Reshaping an antibody interface against a death effector domain

The starting design was an antibody Fv that sat against a mostly helical face of the DED domain of rat death effector domain-containing protein. Every structure and every effect on binding described here was computed, not measured.

Target sequence: SLHRMFDIVGTHLTHRDVRVLSFLFVDVIDDHERGLIRNGRDFLLALERQGRCDESNFRQVLQLLRIITRHDLLPYVTL

Starting design: VH: QVQLVQSGAEVKKPGSSVKVSCKASGYTSSVFAISWVRQAPGQGLEWIGGIDSSNGNTNYNAKFQGRVTITVDKSTTTAYMELSSLRSEDTAVYFCARNVLFSDDHAMDVWGQGTTVTVSS VL: DIQMTQSPSSLSASVGDRVTITCKASQSIDDYLAWYQQKPGKAPKFLIYAADVLNSGVPDRFSGSGSGTDFTLTISSLQPEDFATYFCQQFYSVPATFGQGTKLEIK

Predicted starting complex, target first:
């Protein structure tokens, strides 16, 4: 499921990964939610709450993993 | 599209105080972190301090401790920097800027246009 | 306080040149390094976050590299609009500190 994918991918995102993603999405995620992001799972949930991904649309998750060069995590999104 | 708009230029005498405002627009919430940076004529950039509006916490460069007060009015999304006991060396352009992240991440991605403060007799 | 030292303080280069500006921190700052471009009379423009992540809208001829204490900003093919003063800034610890600047002049 979507949230199982978030758990797997989110656990593998490093502190730097989360910081860089939060920067890249600074104008997308509400300031309120950005302040609550502590880890990769929090970030992915914030994207979902902004309507940027769901069960039928995870292209943005694939794109963000490519941007931060975490190609090793792409297989977990496509499952 | 966050924009930061600062108050206008000031001419001040030594020993007085100046209060510069920085109004944020384009935010979807009242939570933000703002830094203040100054630049003397022909010189580099100097961080003065900052504030996290979510909890009111401030940090000041020790150089300015005791002379600077940074505040925020959440209802108007406006930050203020007040510098007291002005000297001629305080002549500079004063910038406000949004910190990229709230915690200790003081990279500054959006900048105000600057406010020129001139201190002279 | 963490001191940031830029090299060179100024340089002249021609359109099309590859330009490299370096920034050295007095202690490790991991990748907590930002780069800014400033033109006369203007506010600094944010170029690069976390040593090597380009800000939105920054041309890809700009790139950053480094971690720890030694950092580099590179412009791969200099354009006329790139003449400006460039600053590095650490955001590892308070107070945030900037390098003294590198003035880039086009020949």
């Amino acid at each position: 499921s979507l949230h199982r994918m978030f758990d797997i991918v989110g656990t593998h995102l490093t502190h730097r990964d989360v910081r860089v993603l939060s920067f890249l999405f600074v104008d997308v995620i509400d300031d309120h939610e950005r302040g609550l992001i502590r880890n990769g799972r929090d970030f992915l949930l914030a994207l979902e709450r902004q309507g940027r991904c769901d069960e039928s649309n995870f292209r943005q998750v694939l794109q963000l993993l490519r941007i931060i060069t975490r190609h090793d995590l792409l297989p977990y999104v496509t499952l | 599209q966050v924009q930061l708009v600062q108050s206008g230029a000031e001419v001040k005498k030594p020993g007085s105080s100046v209060k510069v405002s920085c109004k944020a627009s384009g935010y979807t919430s009242s939570v933000f972190a703002i830094s203040w940076v100054r630049q003397a004529p022909g010189q580099g950039l100097e961080w003065i301090g900052g504030i996290d509006s979510s909890n009111g916490n401030t940090n000041y460069n020790a150089k300015f401790q005791g002379r600077v007060t940074i505040t925020v009015d959440k209802s108007t999304t406006t930050a203020y920097m007040e510098l007291s006991s002005l000297r001629s060396e305080d002549t500079a352009v004063y910038f406000c800027a949004r910190n990229v992240l709230f915690s200790d991440d003081h990279a500054m991605d959006v900048w105000g246009q600057g406010t020129t403060v001139t201190v002279s007799s | 306080d963490i001191q940031m030292t830029q090299s060179p303080s100024s340089l002249s280069a021609s359109v099309g040149d590859r330009v490299t500006i370096t920034c050295k921190a007095s202690q490790s700052i991991d990748d907590y390094l930002a780069w800014y471009q400033q033109k006369p009379g203007k506010a600094p423009k944010f170029l690069i976050y976390a040593a090597d992540v380009l800000n939105s809208g920054v041309p890809d001829r700009f790139s950053g590299s480094g971690s720890g204490t030694d950092f580099t900003l590179t412009i791969s093919s200099l354009q006329p609009e790139d003449f400006a003063t460039y600053f590095c800034q650490q955001f590892y610890s308070v107070p945030a500190t900037f390098g003294q600047g590198t003035k880039l002049e086009i020949k």

Residues are numbered sequentially along each chain, and binder residues carry a VH or VL label. VL F46, Y49, V53 and N55 joined VH V100 around target F23. VL D31 formed salt bridges with target R16 and R19, and VL D52 also paired with R16. VH R98 paired with target D27, while VH L101 lay against target R19 and S22.

Trial 1 combined VH F102D + VH D109L + VL Y32M + VL S93K, with no real consequence for predicted complex formation. VH L109 settled against target F23 and V26, where the aspartate had only grazed V26. However, VH D102 lost the phenylalanine's contact with target D31 and G35, and VL M32 gave up a hydrogen bond to target R19. Gains and losses may have cancelled, and the starting design remained the reference.

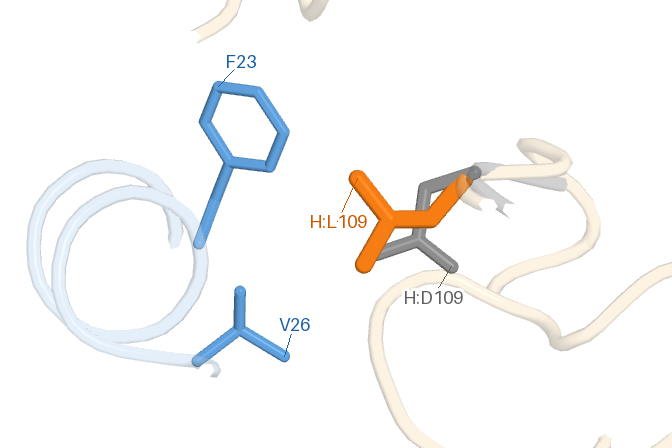
VH D109L beside target F23 and V26, with the old side chain gray, the new one orange and target residues blue. In every panel, a dashed line is a polar contact in that particular model; the text goes by what most predictions agree on, which may be fewer bonds.

Trial 2 examined VH D109L + VL D31W, and the result was a large gain in predicted binding. VL W31 traded the salt bridges for contact across target H15, R16 and R19, while VH L109 rested on target V26. Arginine and histidine offer flat surfaces that may suit a broad indole ring. VH R98 also gained a salt bridge to target D31. Neither substitution was isolated, and both entered the new reference.

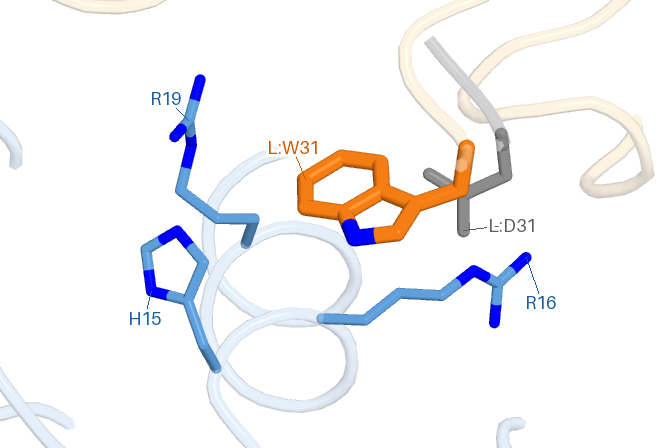
VL D31W with target H15, R16 and R19.

In trial 3, VH V31H + VH D104Y gave a modelled interface likely equal to the reference. VH H31 added a hydrogen bond to target H32, but VH V100 lost its contact with target F23. VH position 104 bonded to target R19 through its backbone both before and after, which may explain why a different side chain was tolerated. Neither was kept.

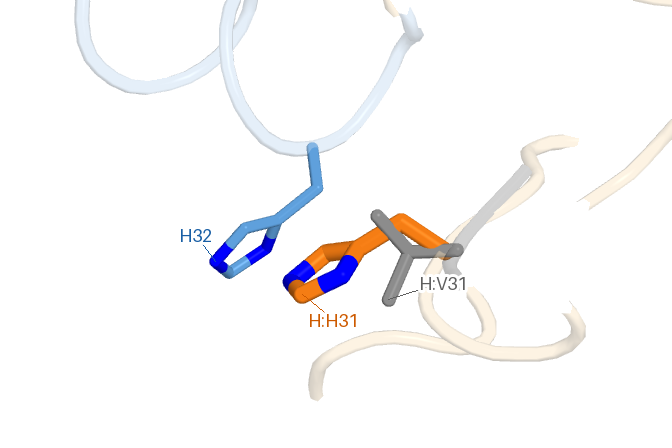
VH V31H near target H32, with the old binder laid onto the new pose.

After VH V31T + VH H106W in trial 4, predicted binding improved. VH T31 only brushed target D31 and H32, where valine had rested against H32, and VH position 106 had no lasting target contact in either form. The contacts do not explain the gain. Both substitutions were carried into the reference.

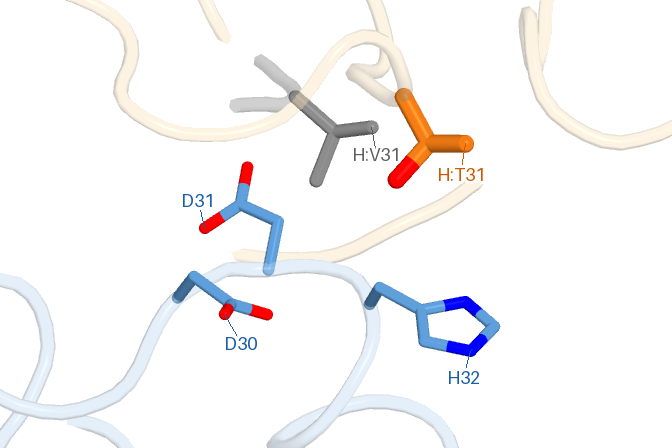
VH V31T with target D30, D31 and H32.

Trial 5, VH Y27R + VH L101S, made little difference to predicted complex formation. The small serine largely lost the leucine's contact with target R34 and G35, and VH position 27 stayed at the fringe. A new hydrogen bond from VH S103 to target R38 may have compensated. The reference stood.

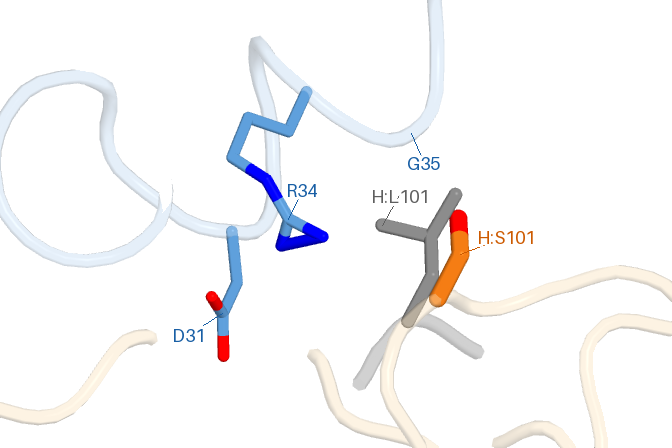
VH L101S with target D31, R34 and G35.

Trial 6 tested VH A33S + VH D104N + VL W31D + VL N55R, and predicted binding fell below the reference. VL D31 recovered its salt bridges but lost the tryptophan's spread across target H15 and R19, and VH N104 no longer made the backbone bond to R19. VL R55 found a salt bridge with target D27, yet the added charge pairs apparently could not cover the losses. The set was dropped.

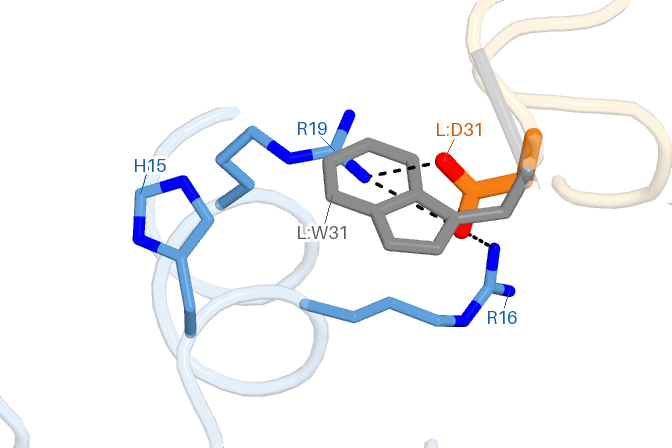
VL W31D with target H15, R16 and R19.

For VH L101Q + VH S103D in trial 7, the computed interface was about level with the reference. The glutamine replaced nonpolar contact with hydrogen bonds to target S22 and R34. VH D103 hardly reached target R19, and its neighbours VH D104 and D105 each lost a contact there. It looked like an even trade, and neither was kept.

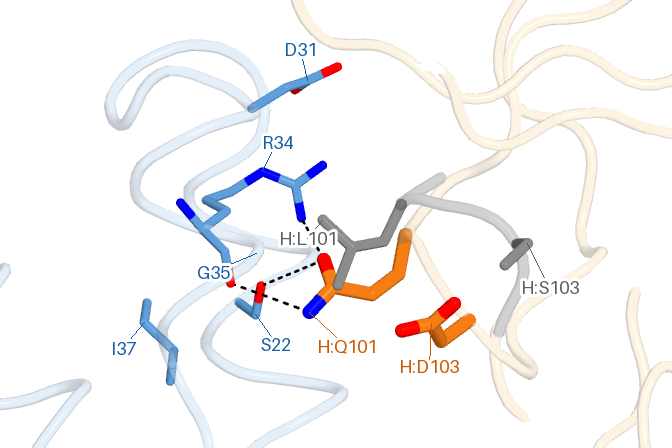
VH L101Q + VH S103D with target S22, D31, R34, G35 and I37.

Binding after VH L101W + VH D105Q in trial 8 was predicted to be essentially unchanged. The tryptophan spanned target R19, S22 and R34, while VH Q105 stayed against R19 without the aspartate's salt bridge. Extra surface may have offset the lost charge pair. The reference stayed as it was.

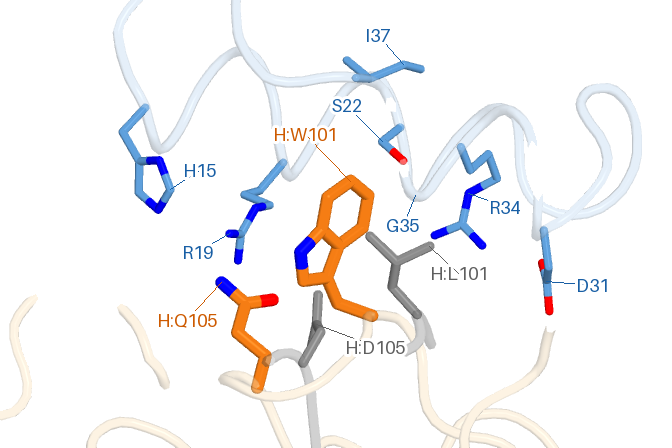
VH L101W + VH D105Q with target residues including R19, S22 and R34.

Trial 9 brought VH A33S + VH G56D + VH L101Q + VL N55R, and the consequence was a slight gain in predicted complex formation. VL R55 kept the asparagine's contact with target F23 and added a salt bridge to target D27, a plausible benefit of a long, positively charged side chain. VH Q101 only skimmed the target, and VH S33 and D56 made no lasting contact. All four joined the reference, with their individual shares unresolved.

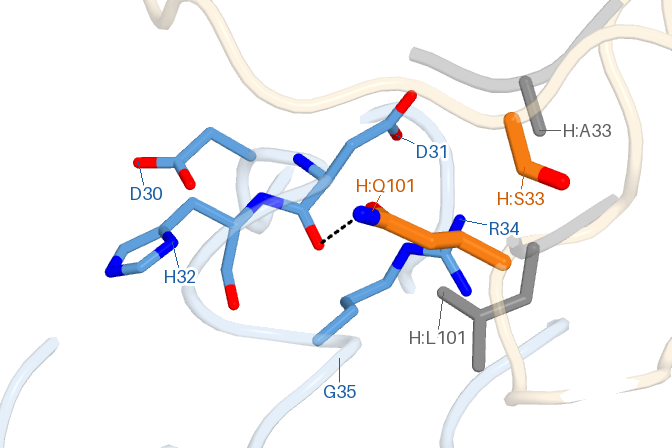
VH L101Q + VH A33S with target D30, D31, H32, R34 and G35.

Trial 10 examined VH D52N + VH Q101L + VH L109D + VL W31D, and the result was a large loss in predicted binding. VH L101 found target R19 and S22, but VH D109 nearly let go of target V26, and VL D31 no longer covered target H15. VH position 52 stayed out of contact. Undoing both trial 2 substitutions was the likeliest cause, and the reference held.

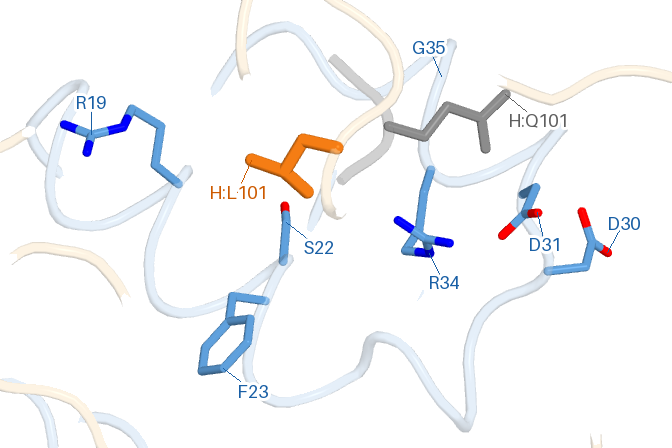
VH Q101L with target residues including R19, S22, R34 and G35.

With VH V100D + VL R55D in trial 11, the modelled interface was far worse than the reference. VH D100 lost the valine's contact with target F23, while VL D55 stayed on that ring but lost the bridge to target D27. The pose shifted, and VH L109 left target V26. Carboxylates probably fit poorly around a hydrophobic patch bordered by an acid. Both were discarded.

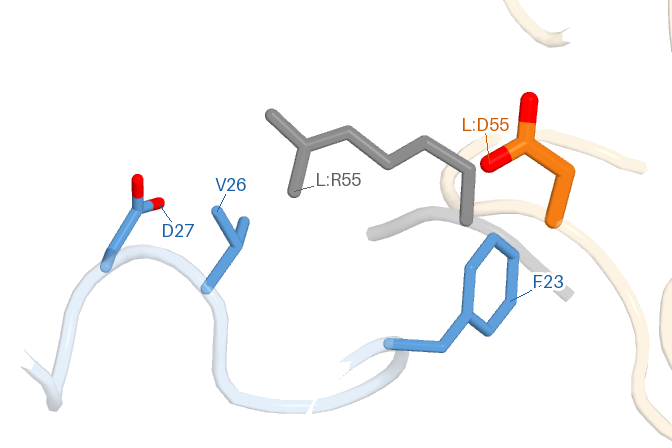
VL R55D with target F23, V26 and D27.

After VH F102Y + VL W31T in trial 12, predicted binding was sharply reduced. VH Y102 gained hydrogen bonds to the backbone of target D31 and H32, where the phenylalanine had been out of steady contact. VL T31, however, offered only a hydrogen bond to target R16 in place of the broad ring contact. That loss probably dominated, and neither was kept.

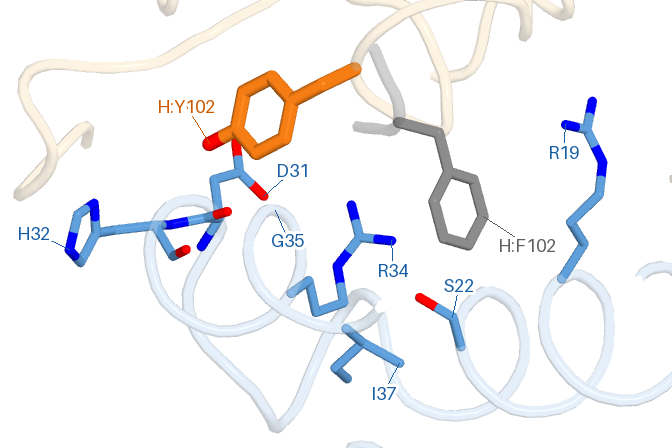
VH F102Y with target residues including D31, H32 and G35.

Trial 13, VH F102D + VL W31D + VL Y32E + VL R55E, carried a heavy cost for predicted complex formation. VH D102 sat near the like charge of target D31, and VL E55 lost the bridge to target D27 and most of its contact with F23. VL D31 paired with target R16 and R19, but VL E32 scarcely reached R19. Acids seemed a poor exchange here, and the reference stood.

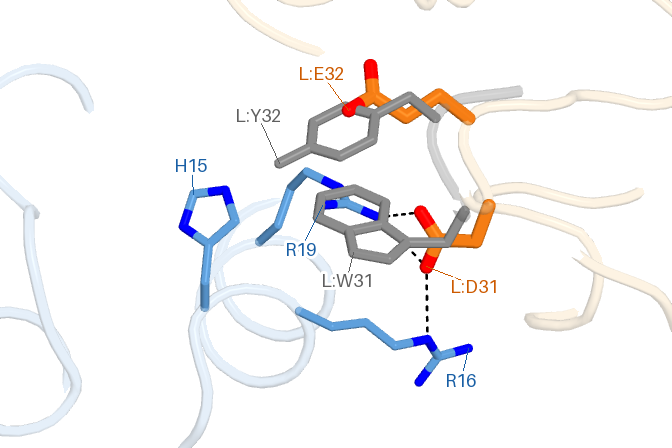
VL W31D + VL Y32E with target H15, R16 and R19.

Trial 14 tested VH Q101D + VH L109D + VL W31D + VL R55D, and predicted binding fell far below the reference. The binder could not be placed reliably, so its new contacts cannot be interpreted. The set, which was dropped, removed side chains that had engaged target H15, R16, R19, F23, V26 and D27.

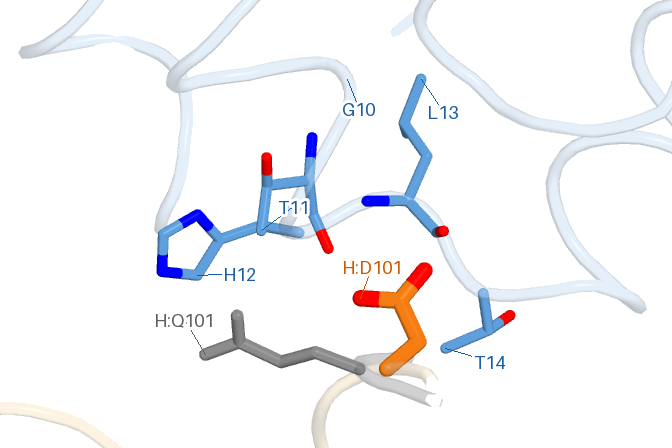
VH Q101D with target G10, T11, H12, L13 and T14, the old binder laid onto the new pose.

For VH Q101L + VL W31D in trial 15, the computed interface was much poorer. VH L101 touched target R19, and VL D31 again swapped ring contact for salt bridges. Meanwhile VH D105 lost its own bridge to R19, and VL A50 its backbone bond to target R16. Since earlier references had carried VH L101, the missing tryptophan was the stronger suspect. Neither was kept.

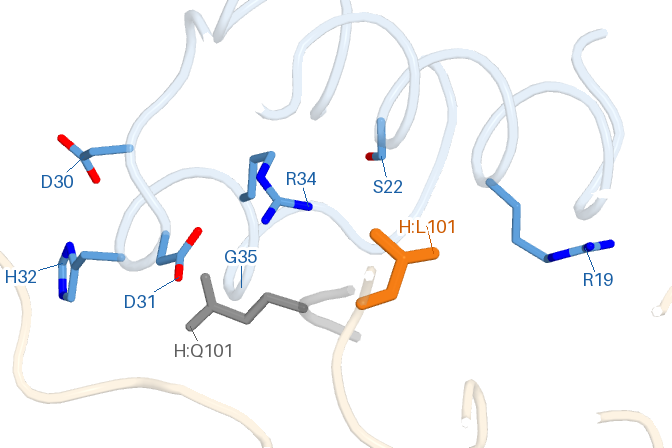
VH Q101L with target residues including R19, D31, R34 and G35.

Binding after VH T31D + VH Q101F in trial 16 was predicted to stay about the same. VH D31 formed a hydrogen bond to target H32, and VH F101 lay against target R19 and S22. Both positions had made only glancing contact before, so closer contact there seemed to add little. The reference was retained.

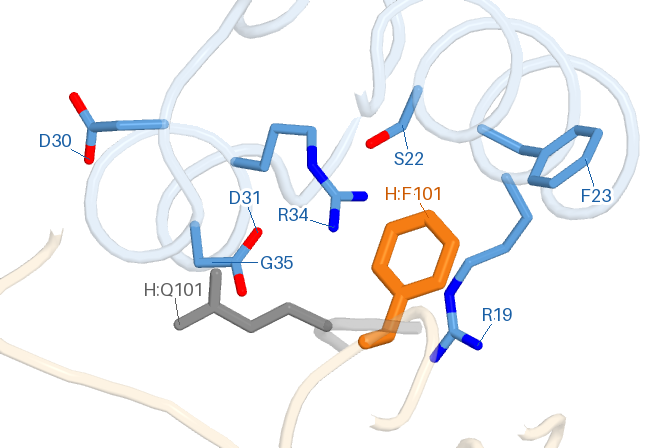
VH Q101F with target residues including R19, S22 and F23.

Trial 17 combined VH T28R + VH D105Q + VL Y32W + VL A50Y, and predicted complex formation suffered badly. VL Y50 added contact with target R19 and V20, but VL W31 came off R19 and VH Q105 lost the salt bridge to it. VH R28 and VL W32 made little or no contact. The larger rings may have crowded the site around target R19, and the set was dropped.

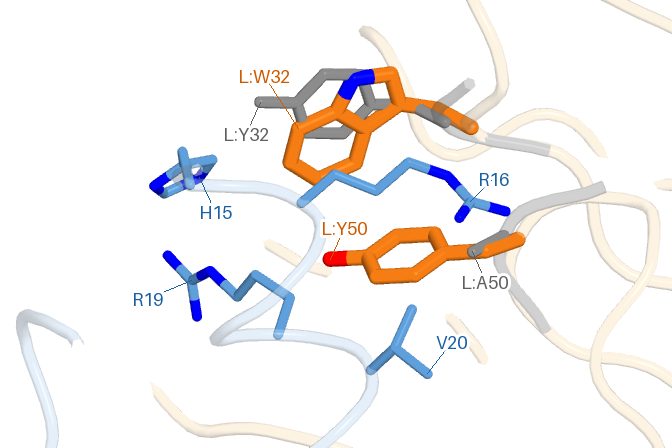
VL A50Y + VL Y32W with target H15, R16, R19 and V20.

Trial 18 examined VH S29N + VH Q101H, and predicted binding was on a par with the reference. VH N29 leaned on target D31, while VH H101 met target R19 and hydrogen bonded to S22. Firming up two marginal contacts again brought no clear benefit, and neither was kept.

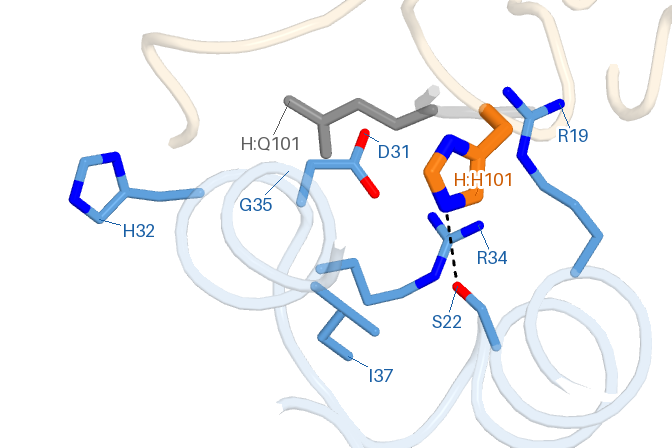
VH Q101H with target residues including R19, S22 and R34.

The best design was the one from trial 9, predicted to bind far better than the start. It carried VH V31T + A33S + G56D + L101Q + H106W + D109L and VL D31W + N55R.

Final design: VH: QVQLVQSGAEVKKPGSSVKVSCKASGYTSSTFSISWVRQAPGQGLEWIGGIDSSNDNTNYNAKFQGRVTITVDKSTTTAYMELSSLRSEDTAVYFCARNVQFSDDWAMLVWGQGTTVTVSS VL: DIQMTQSPSSLSASVGDRVTITCKASQSIDWYLAWYQQKPGKAPKFLIYAADVLRSGVPDRFSGSGSGTDFTLTISSLQPEDFATYFCQQFYSVPATFGQGTKLEIK

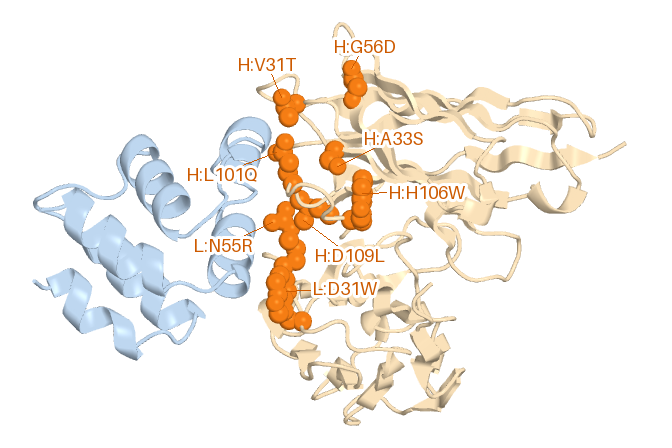
The whole final complex, with the target pale blue, the binder pale orange and side chains that differ from the start as orange spheres.

For this target, the predictions favored a broad aromatic side chain, tryptophan, at VL 31 across target H15, R16 and R19. Every variant that replaced it with aspartate or threonine fared worse, although always alongside other substitutions. The favored design met the charges of those arginines from other positions, with VL D52 at R16 and VH D105 at R19, while the small VL A50 bonded to R16 through its backbone.

The predictions also favored hydrophobic cover for target V20, F23 and V26, supplied by VL F46, Y49 and V53 and by VH V100 and L109. At the acidic rim they favored arginines, with VL R55 reaching target D27 and VH R98 reaching target D31. VH 101 accepted many uncharged side chains, and extra hydrogen bonds near target H32 offered no clear return. The combinations to avoid were those that put acids at VL 31, VL 55, VH 100 or VH 109, or that added bulk near target R19 while removing its salt bridge.